# Designing a minibinder against a DUF2203 family protein

The target is a DUF2203 family protein from Planctomycetota.

Target sequence: MVAEETLLTVGEVNQRLPLVKSIVKDIVGLHADISFRKQRLHSLRERHPAPKSADSVYEQEVQQMEDELSQDEARLEAFSDELLQIGGTLTDARVGRVDFPGDLSGERVYFCWQDGESEVLFWHAGVCDGASRVSLFQETGSGDFSADSGLGCDSDPGL

Starting minibinder: SSEESAREFKEILRPLLKNYQERKKAIEESGEGSSEARKTASSAFRRIEGLKEMIEALKKALSQ

Structure prediction before any mutation:
Amino acid sequence: MVAEETLLTVGEVNQRLPLVKSIVKDIVGLHADISFRKQRLHSLRERHPAPKSADSVYEQEVQQMEDELSQDEARLEAFSDELLQIGGTLTDARVGRVDFPGDLSGERVYFCWQDGESEVLFWHAGVCDGASRVSLFQETGSGDFSADSGLGCDSDPGL
Amino acid sequence: SSEESAREFKEILRPLLKNYQERKKAIEESGEGSSEARKTASSAFRRIEGLKEMIEALKKALSQ
Repeated sequence: MVAEETLLTVGEVNQRLPLVKSIVKDIVGLHADISFRKQRLHSLRERHPAPKSADSVYEQEVQQMEDELSQDEARLEAFSDELLQIGGTLTDARVGRVDFPGDLSGERVYFCWQDGESEVLFWHAGVCDGASRVSLFQETGSGDFSADSGLGCDSDPGL
Repeated sequence: SSEESAREFKEILRPLLKNYQERKKAIEESGEGSSEARKTASSAFRRIEGLKEMIEALKKALSQ
């Protein structure tokens, strides 16, 4: 059994990216397909809110669509579990964003990778959405990563 | 670094490769030609290719 949390270096995360990219390709594709089919089902139910017969060909087709969506949502969750096996937490299935717990100069952070990026380019300190990612290659006057950087990730100092 | 690479191989990569190879083998032995089976086989193949790339990188770190 792997420890609950293993902190990774940025190099270790980058070493895992070939597998991460493979898993995320499946996640992004399946998520987009599920989203499209959910919208179609929603539209169908708006036009036919109260079917008169449960045995109708229409209702049987709607039920099959629902069953297929349920199976595919379980597949999406299984892909997310594959990422967890290599230390990655899926944070946004639409864009394929993954966080890895990491150690950056002695500080616990999340290294953040998103589908389309060739390597890990960003990190964040706490619970953040993708808009609050800090560049690993940011050129500042300090040269160190500091709690006083003023970057927009919400690292609540009172907690 | 050699010791860290060997640990990663033994504890993480080798079990994953075995699992994906078993998944691929199971699909091939089923003989199923459905679209869903082909997608699943393609995904397993891509997983194995990604792992082989990771293993090659680790072998370079271990080759001293």

All structures and binding effects here are inferred by computation, not observed in experiments.

## Around the target's Arg16 and Pro18

The first design makes the substitution F9L in the binder's first helix, where Phe9 has no lasting contact with the target. With F9L, predicted binding gets worse than that of the incumbent, the best design so far. Leu9 rests against the target's Arg16, and the binder's Ser5 gains a hydrogen bond to the target's Glu12, so the contacts don't explain the decline.

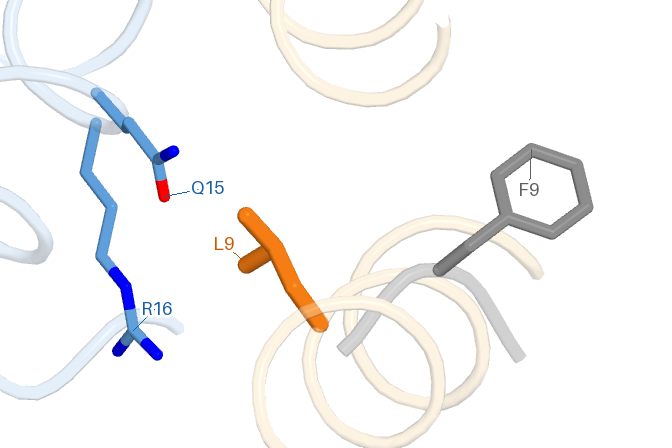
F9L near the target's Gln15 and Arg16, with the old binder laid onto the new pose; close-ups show the old side chain gray, the new one orange and target residues blue. Each close-up shows one of several predicted models, with close polar atoms joined by dashes; the text counts only contacts that most of the models share.

E53N shortens and neutralizes Glu53, which lies against the target's Pro18 from the binder's second helix. The mutant's predicted binding is greatly diminished. Asn53 keeps no stable target contact, probably because it is too short to cover the proline ring.

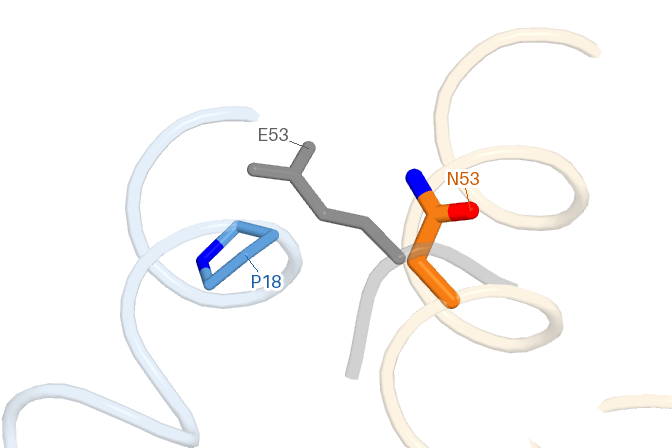
E53N beside the target's Pro18.

## The surface around the target's Ser22, Asp26 and Glu82

R47L replaces the binder's Arg47, which nestles against the target's Leu19, Ser22 and Ile23, hydrogen-bonds to the side chain and backbone of Ser22, and forms salt bridges with Asp26 and Glu82. Under R47L, modeled binding is far worse, and no reliable pose emerges. Leucine offers a greasy surface but presumably cannot make up for the lost charge and hydrogen bonds.

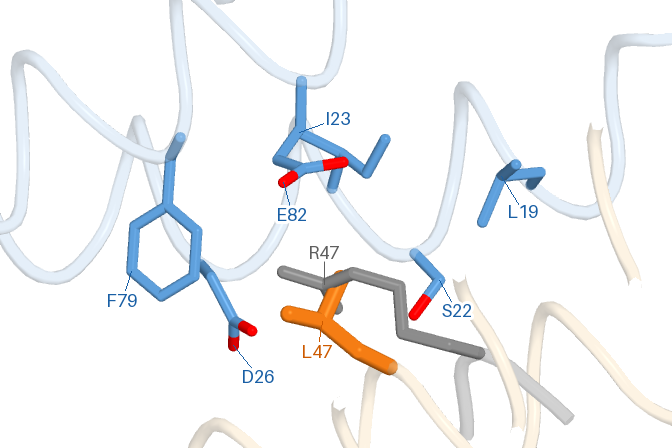
R47L among the target's Leu19, Ser22, Ile23, Asp26 and Glu82.

The next design pairs E36D with R46V. The binder's Glu36 has no regular target partner, while Arg46 leans on the target's Lys25 and forms a salt bridge with Asp26. We'd expect this variant to bind more weakly than the incumbent. Asp36 also sits idle, and Val46 only grazes the target's Ser22. The binder's Arg47 loses its hydrogen bond to the Ser22 backbone, and Met54 slips off the target's Pro18. The missing salt bridge is a plausible cause, though neither substitution is tested alone.

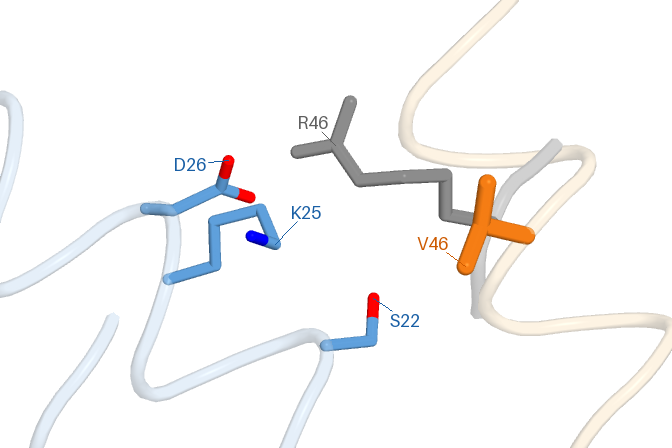
R46V near the target's Ser22, Lys25 and Asp26.

Y20R and L51F change two binder residues that touch the target's Leu19; Tyr20 also lies against the target's Glu82 and hydrogen-bonds to it. The modeling suggests that the pair greatly loosens binding, leaving the binder's placement uncertain. Losing the tyrosine ring or crowding Leu19 with phenylalanine could each be responsible.

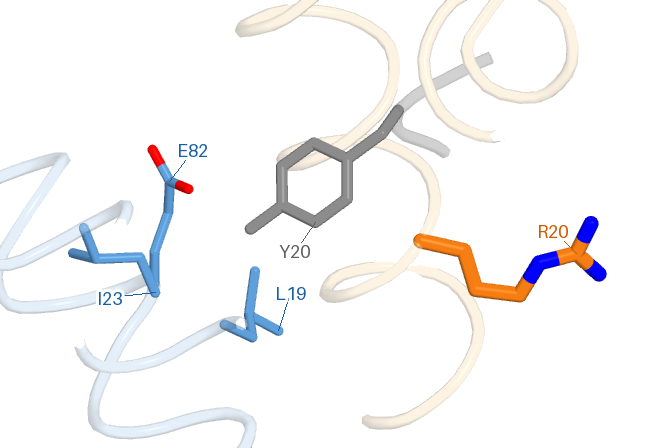
Y20R near the target's Leu19, Ile23 and Glu82, with the variant laid onto the earlier design's pose.

## The patch around the target's Leu19

L16N puts a polar amide in place of the binder's Leu16, which only brushes the target's Leu19, Gln85 and Ile86. Here, predicted binding gets much worse, with no convincing docked arrangement. Despite its light contacts, leucine may suit this partly hydrophobic spot in shape and help hold the binder's helices together.

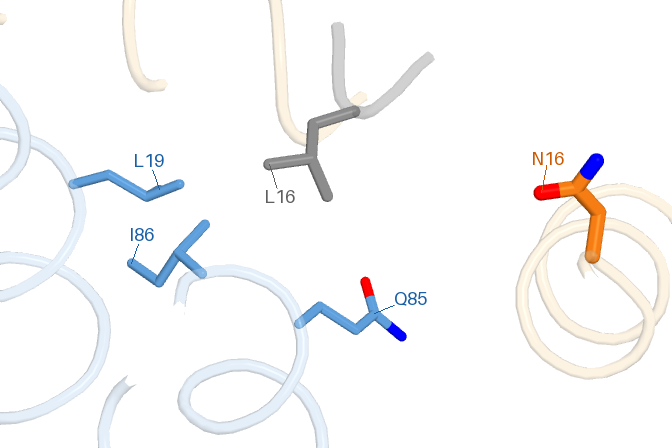
L16N near the target's Leu19, Gln85 and Ile86, with the variant laid onto the earlier design's pose.

R47I returns to the binder's Arg47, with its contacts to the target's Leu19, Ser22, Ile23, Asp26 and Glu82. This mutant's computed binding is sharply diminished, and its pose is unresolved. Like leucine, isoleucine cannot bridge two acids, which suggests that the site needs more than hydrophobic bulk.

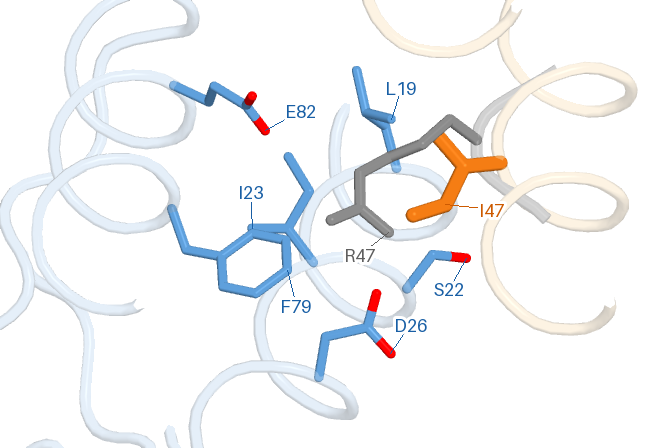
R47I among the target's Leu19, Ser22, Ile23, Asp26 and Glu82.

L16F comes with R23Q, enlarging the binder's lightly engaged Leu16 and replacing Arg23, which forms a salt bridge with the target's Glu82. Under these substitutions, predicted binding is worse. Phe16 presses against the target's Glu82, Gln85 and Ile86, while Gln23 finds no lasting partner. The lost charge pair may outweigh the added packing, or the ring itself may fit poorly.

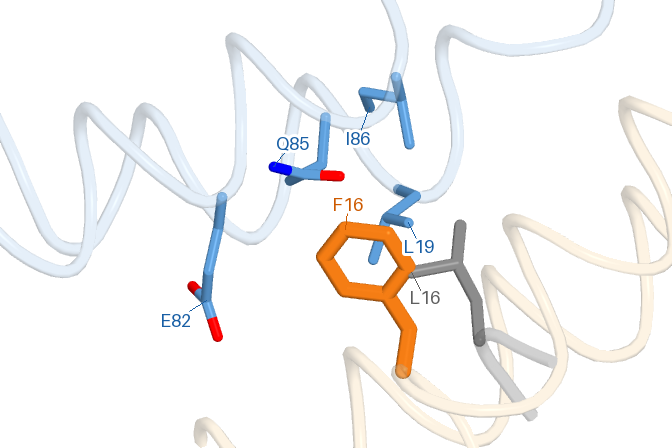
L16F beside the target's Leu19, Glu82, Gln85 and Ile86.

M54Q alters the binder's Met54, which spreads across the target's Arg16, Pro18 and Leu19. We'd expect the M54Q variant to bind far more weakly than the incumbent, and it has no dependable pose. Glutamine is about as long as methionine, so the likely problem is its polar tip on a largely nonpolar surface.

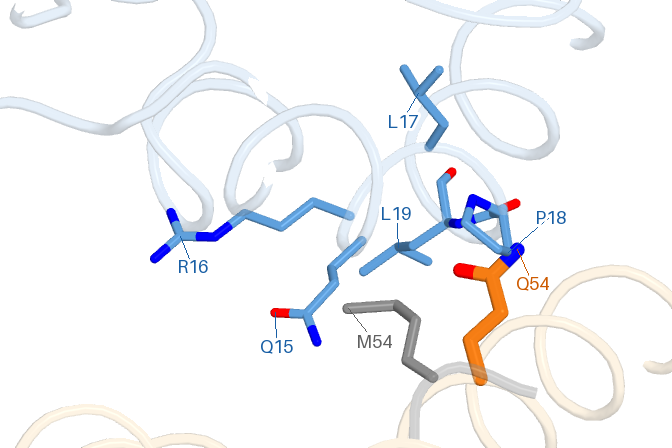
M54Q near the target's Arg16, Pro18 and Leu19, with the variant laid onto the earlier design's pose.

G50A adds a methyl group to the binder's Gly50, which just skims the target's Pro18 and Leu19. The modeled complex suggests that G50A greatly tightens binding, and this design becomes the incumbent. Ala50 settles against Pro18, probably filling a small gap while also steadying the helix. The binder's Ser5 gains a hydrogen bond to the target's Glu12, and Arg46 trades its contact with the target's Lys25 for hydrogen bonds to Ser22. The salt bridge from the binder's Arg23 to the target's Glu82 disappears, so it seems dispensable.

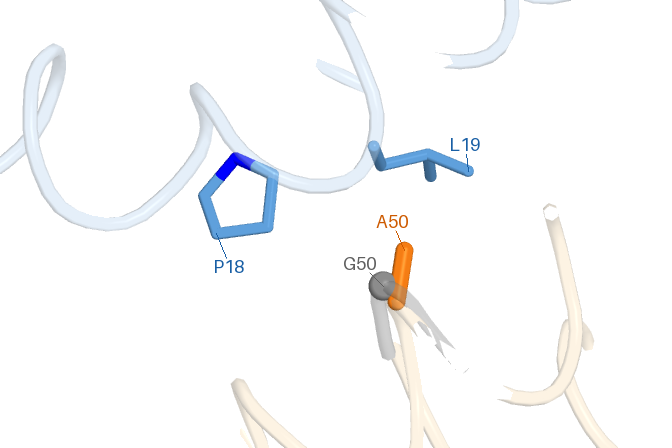
G50A beside the target's Pro18 and Leu19.

## The target's acidic side chains and the interface rim

On this new background, R47D and E53S reverse the charge of the binder's Arg47, partner to the target's Asp26 and Glu82, and shorten Glu53, which covers the target's Pro18. With both, predicted binding gets far worse, and no trustworthy pose remains. Aspartate would probably be repelled by the two acids, although single substitutions have already proved costly at both positions.

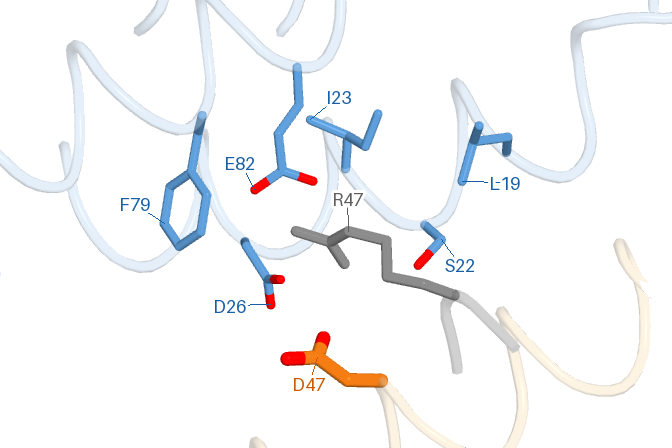
R47D among the target's Ser22, Asp26 and Glu82, with the variant laid onto the earlier design's pose.

S5R and S43R replace two binder serines that hydrogen-bond to the target, Ser5 to Glu12 and Ser43 to Asp26. The double mutant's predicted binding is enhanced, and it takes over as the incumbent, keeping Ala50. Arg5 forms a salt bridge with Glu12 and a hydrogen bond to the backbone of the target's Leu7. Arg43 lies along the target's Asp26 and Phe79, though near the like-charged Arg75, and the binder's Arg46 gives up a hydrogen bond to the target's Ser22. Longer reach toward acidic residues probably helps, but the credit can't be divided between the arginines.

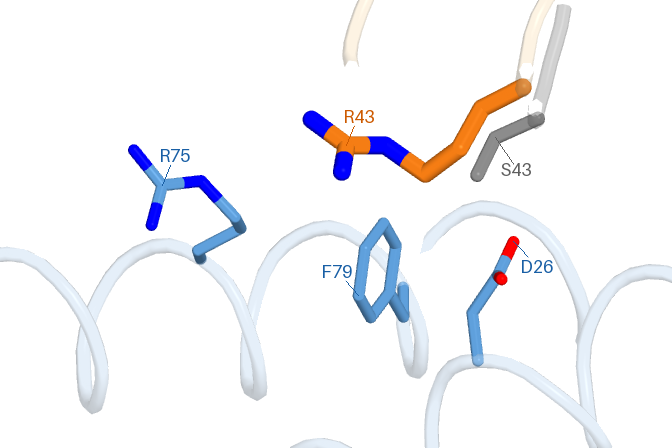
S43R near the target's Asp26, Arg75 and Phe79.

## Binder positions off the contact surface

L13G strips the side chain from the binder's Leu13, which has no persistent target contact. Under L13G, computed binding is worse. Gly13 makes no contact either, but its neighbors shift: the binder's Arg5 loses the target's Leu7 and Glu12, and Glu8 replaces Phe9 against the target's Arg16, forming a salt bridge. The binder's Glu4 also approaches the like-charged Glu12. Glycine may loosen the first helix and disturb its alignment.

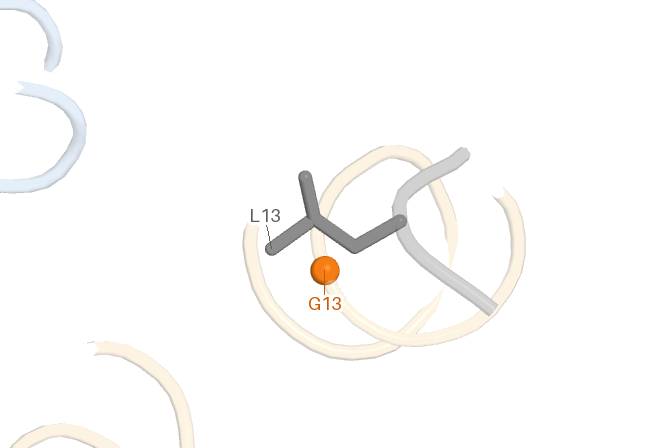
L13G, with no target residue close enough to be drawn.

K60R swaps one positive residue for another at the binder's Lys60, which doesn't engage the target. For this variant, we'd expect binding on par with the incumbent's, and the incumbent stays. Arg60 likewise makes no stable contact, as one might anticipate for a conservative change away from the interface.

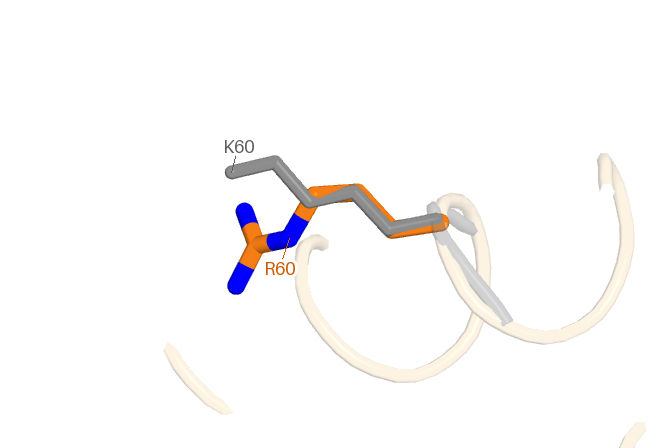
K60R, with no target residue near enough to be shown.

## Around the target's Asp26, Phe79 and Gln85

L16F now appears with R43V. In the incumbent, Leu16 rests on the target's Gln85, and Arg43 on the target's Asp26 and Phe79. The modeled complex suggests that the pair greatly loosens binding. Phe16 reaches the target's Leu19, Glu82, Gln85 and Ile86, while Val43 keeps only Phe79. Losing the positive charge beside Asp26 may matter, though this is also the second design in which Phe16 accompanies a decline.

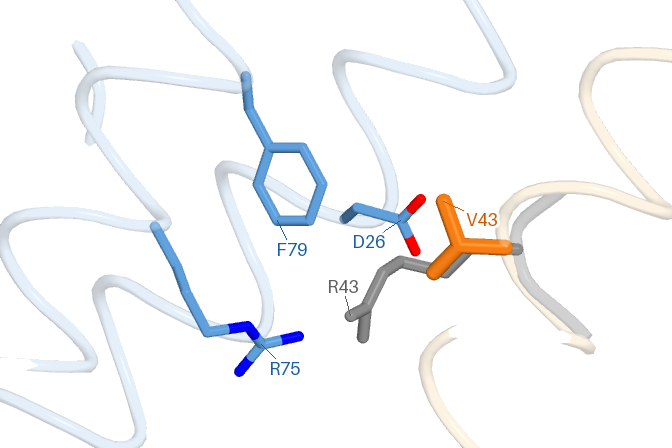
R43V near the target's Asp26, Arg75 and Phe79.

R46I and R47Y remove two adjacent binder arginines. Both form salt bridges with the target's Asp26, and Arg47 also holds Ser22 and Glu82. With these substitutions, predicted binding gets far worse, and the binder has no well-defined position. Tyrosine can hydrogen-bond, but neither newcomer carries the charge that this acidic patch appears to need.

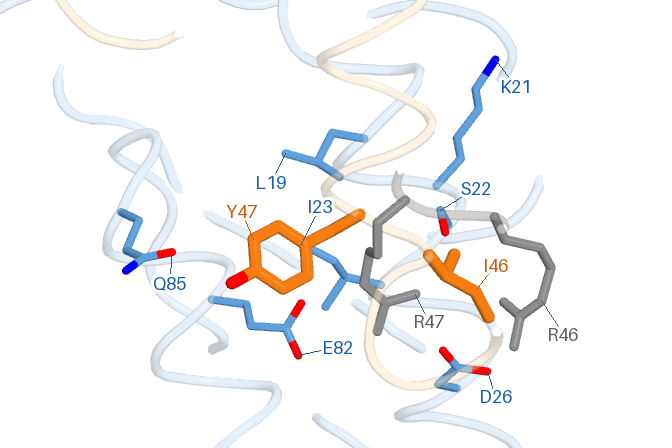
R47Y and R46I near the target's Ser22, Asp26 and Glu82, with the variant laid onto the earlier design's pose.

L16Y and R43Y put tyrosines in place of the binder's Leu16, against the target's Gln85, and Arg43, against the target's Asp26 and Phe79. This mutant's predicted binding is strongly diminished. Tyr16 hydrogen-bonds to the Gln85 backbone, and Tyr43 lies against the target's Asp26, Arg75 and Phe79. The binder's Thr40 gains a hydrogen bond to Arg75, but Glu36 nears the target's like-charged Asp72, and Arg47 no longer packs against the target's Ser22. The two rings may nudge the binder out of its preferred seat.

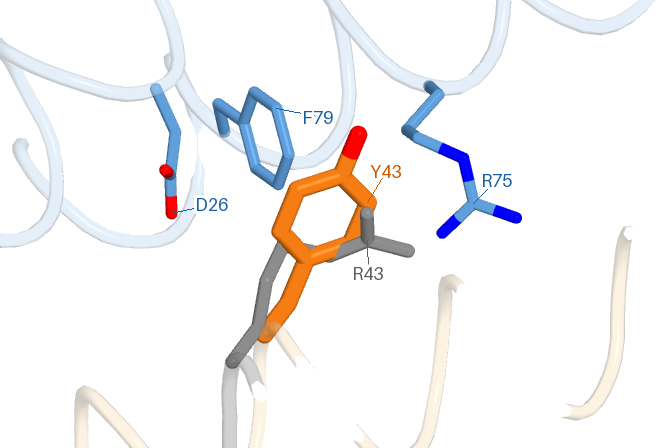
R43Y beside the target's Asp26, Arg75 and Phe79.

## What this target wants from a binder

The best design overall carries G50A, S5R and S43R. It is predicted to bind far better than the starting design, with a confidently modeled interface.

Final sequence: SSEERAREFKEILRPLLKNYQERKKAIEESGEGSSEARKTASRAFRRIEALKEMIEALKKALSQ

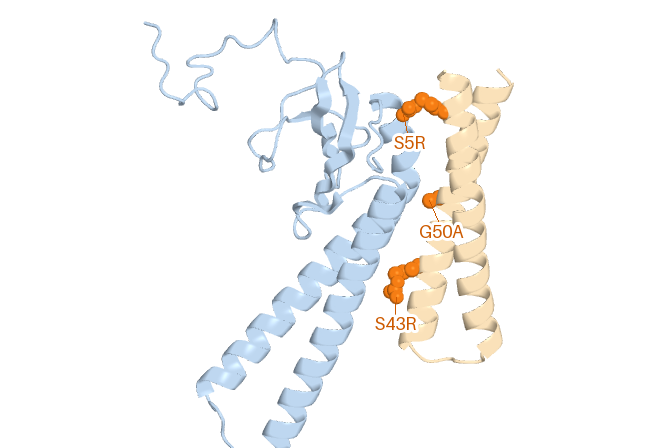
The final complex, with the target pale blue, the binder pale orange and the side chains that differ from the start as orange spheres.

The predictions favor a binder anchored by Arg47, whose long, positive side chain spans the target's Asp26 and Glu82 and hydrogen-bonds to Ser22. Every design that replaces it loses a reliable pose. The binder's Arg46 appears to support it at Asp26, and arginines at positions 5 and 43, introduced together, extend the interface toward the target's Glu12 and Phe79.

Over the target's Pro18 and Leu19, the models favor close, mostly nonpolar packing from the binder: a small alanine at 50, methionine at 54 and the reach of glutamate at 53. The binder's Tyr20, at the target's Glu82, and Leu51, at Leu19, are worth keeping, though they were only changed together. Leucine remains the safest choice at binder position 16.

The predictions argue against uncharged or acidic residues at binder position 47, polar amides at 16 or 54, and glycine at 13. Aromatic rings at 16 add contacts but appear only in designs predicted to bind more weakly, so a larger contact surface alone is a poor guide for this target.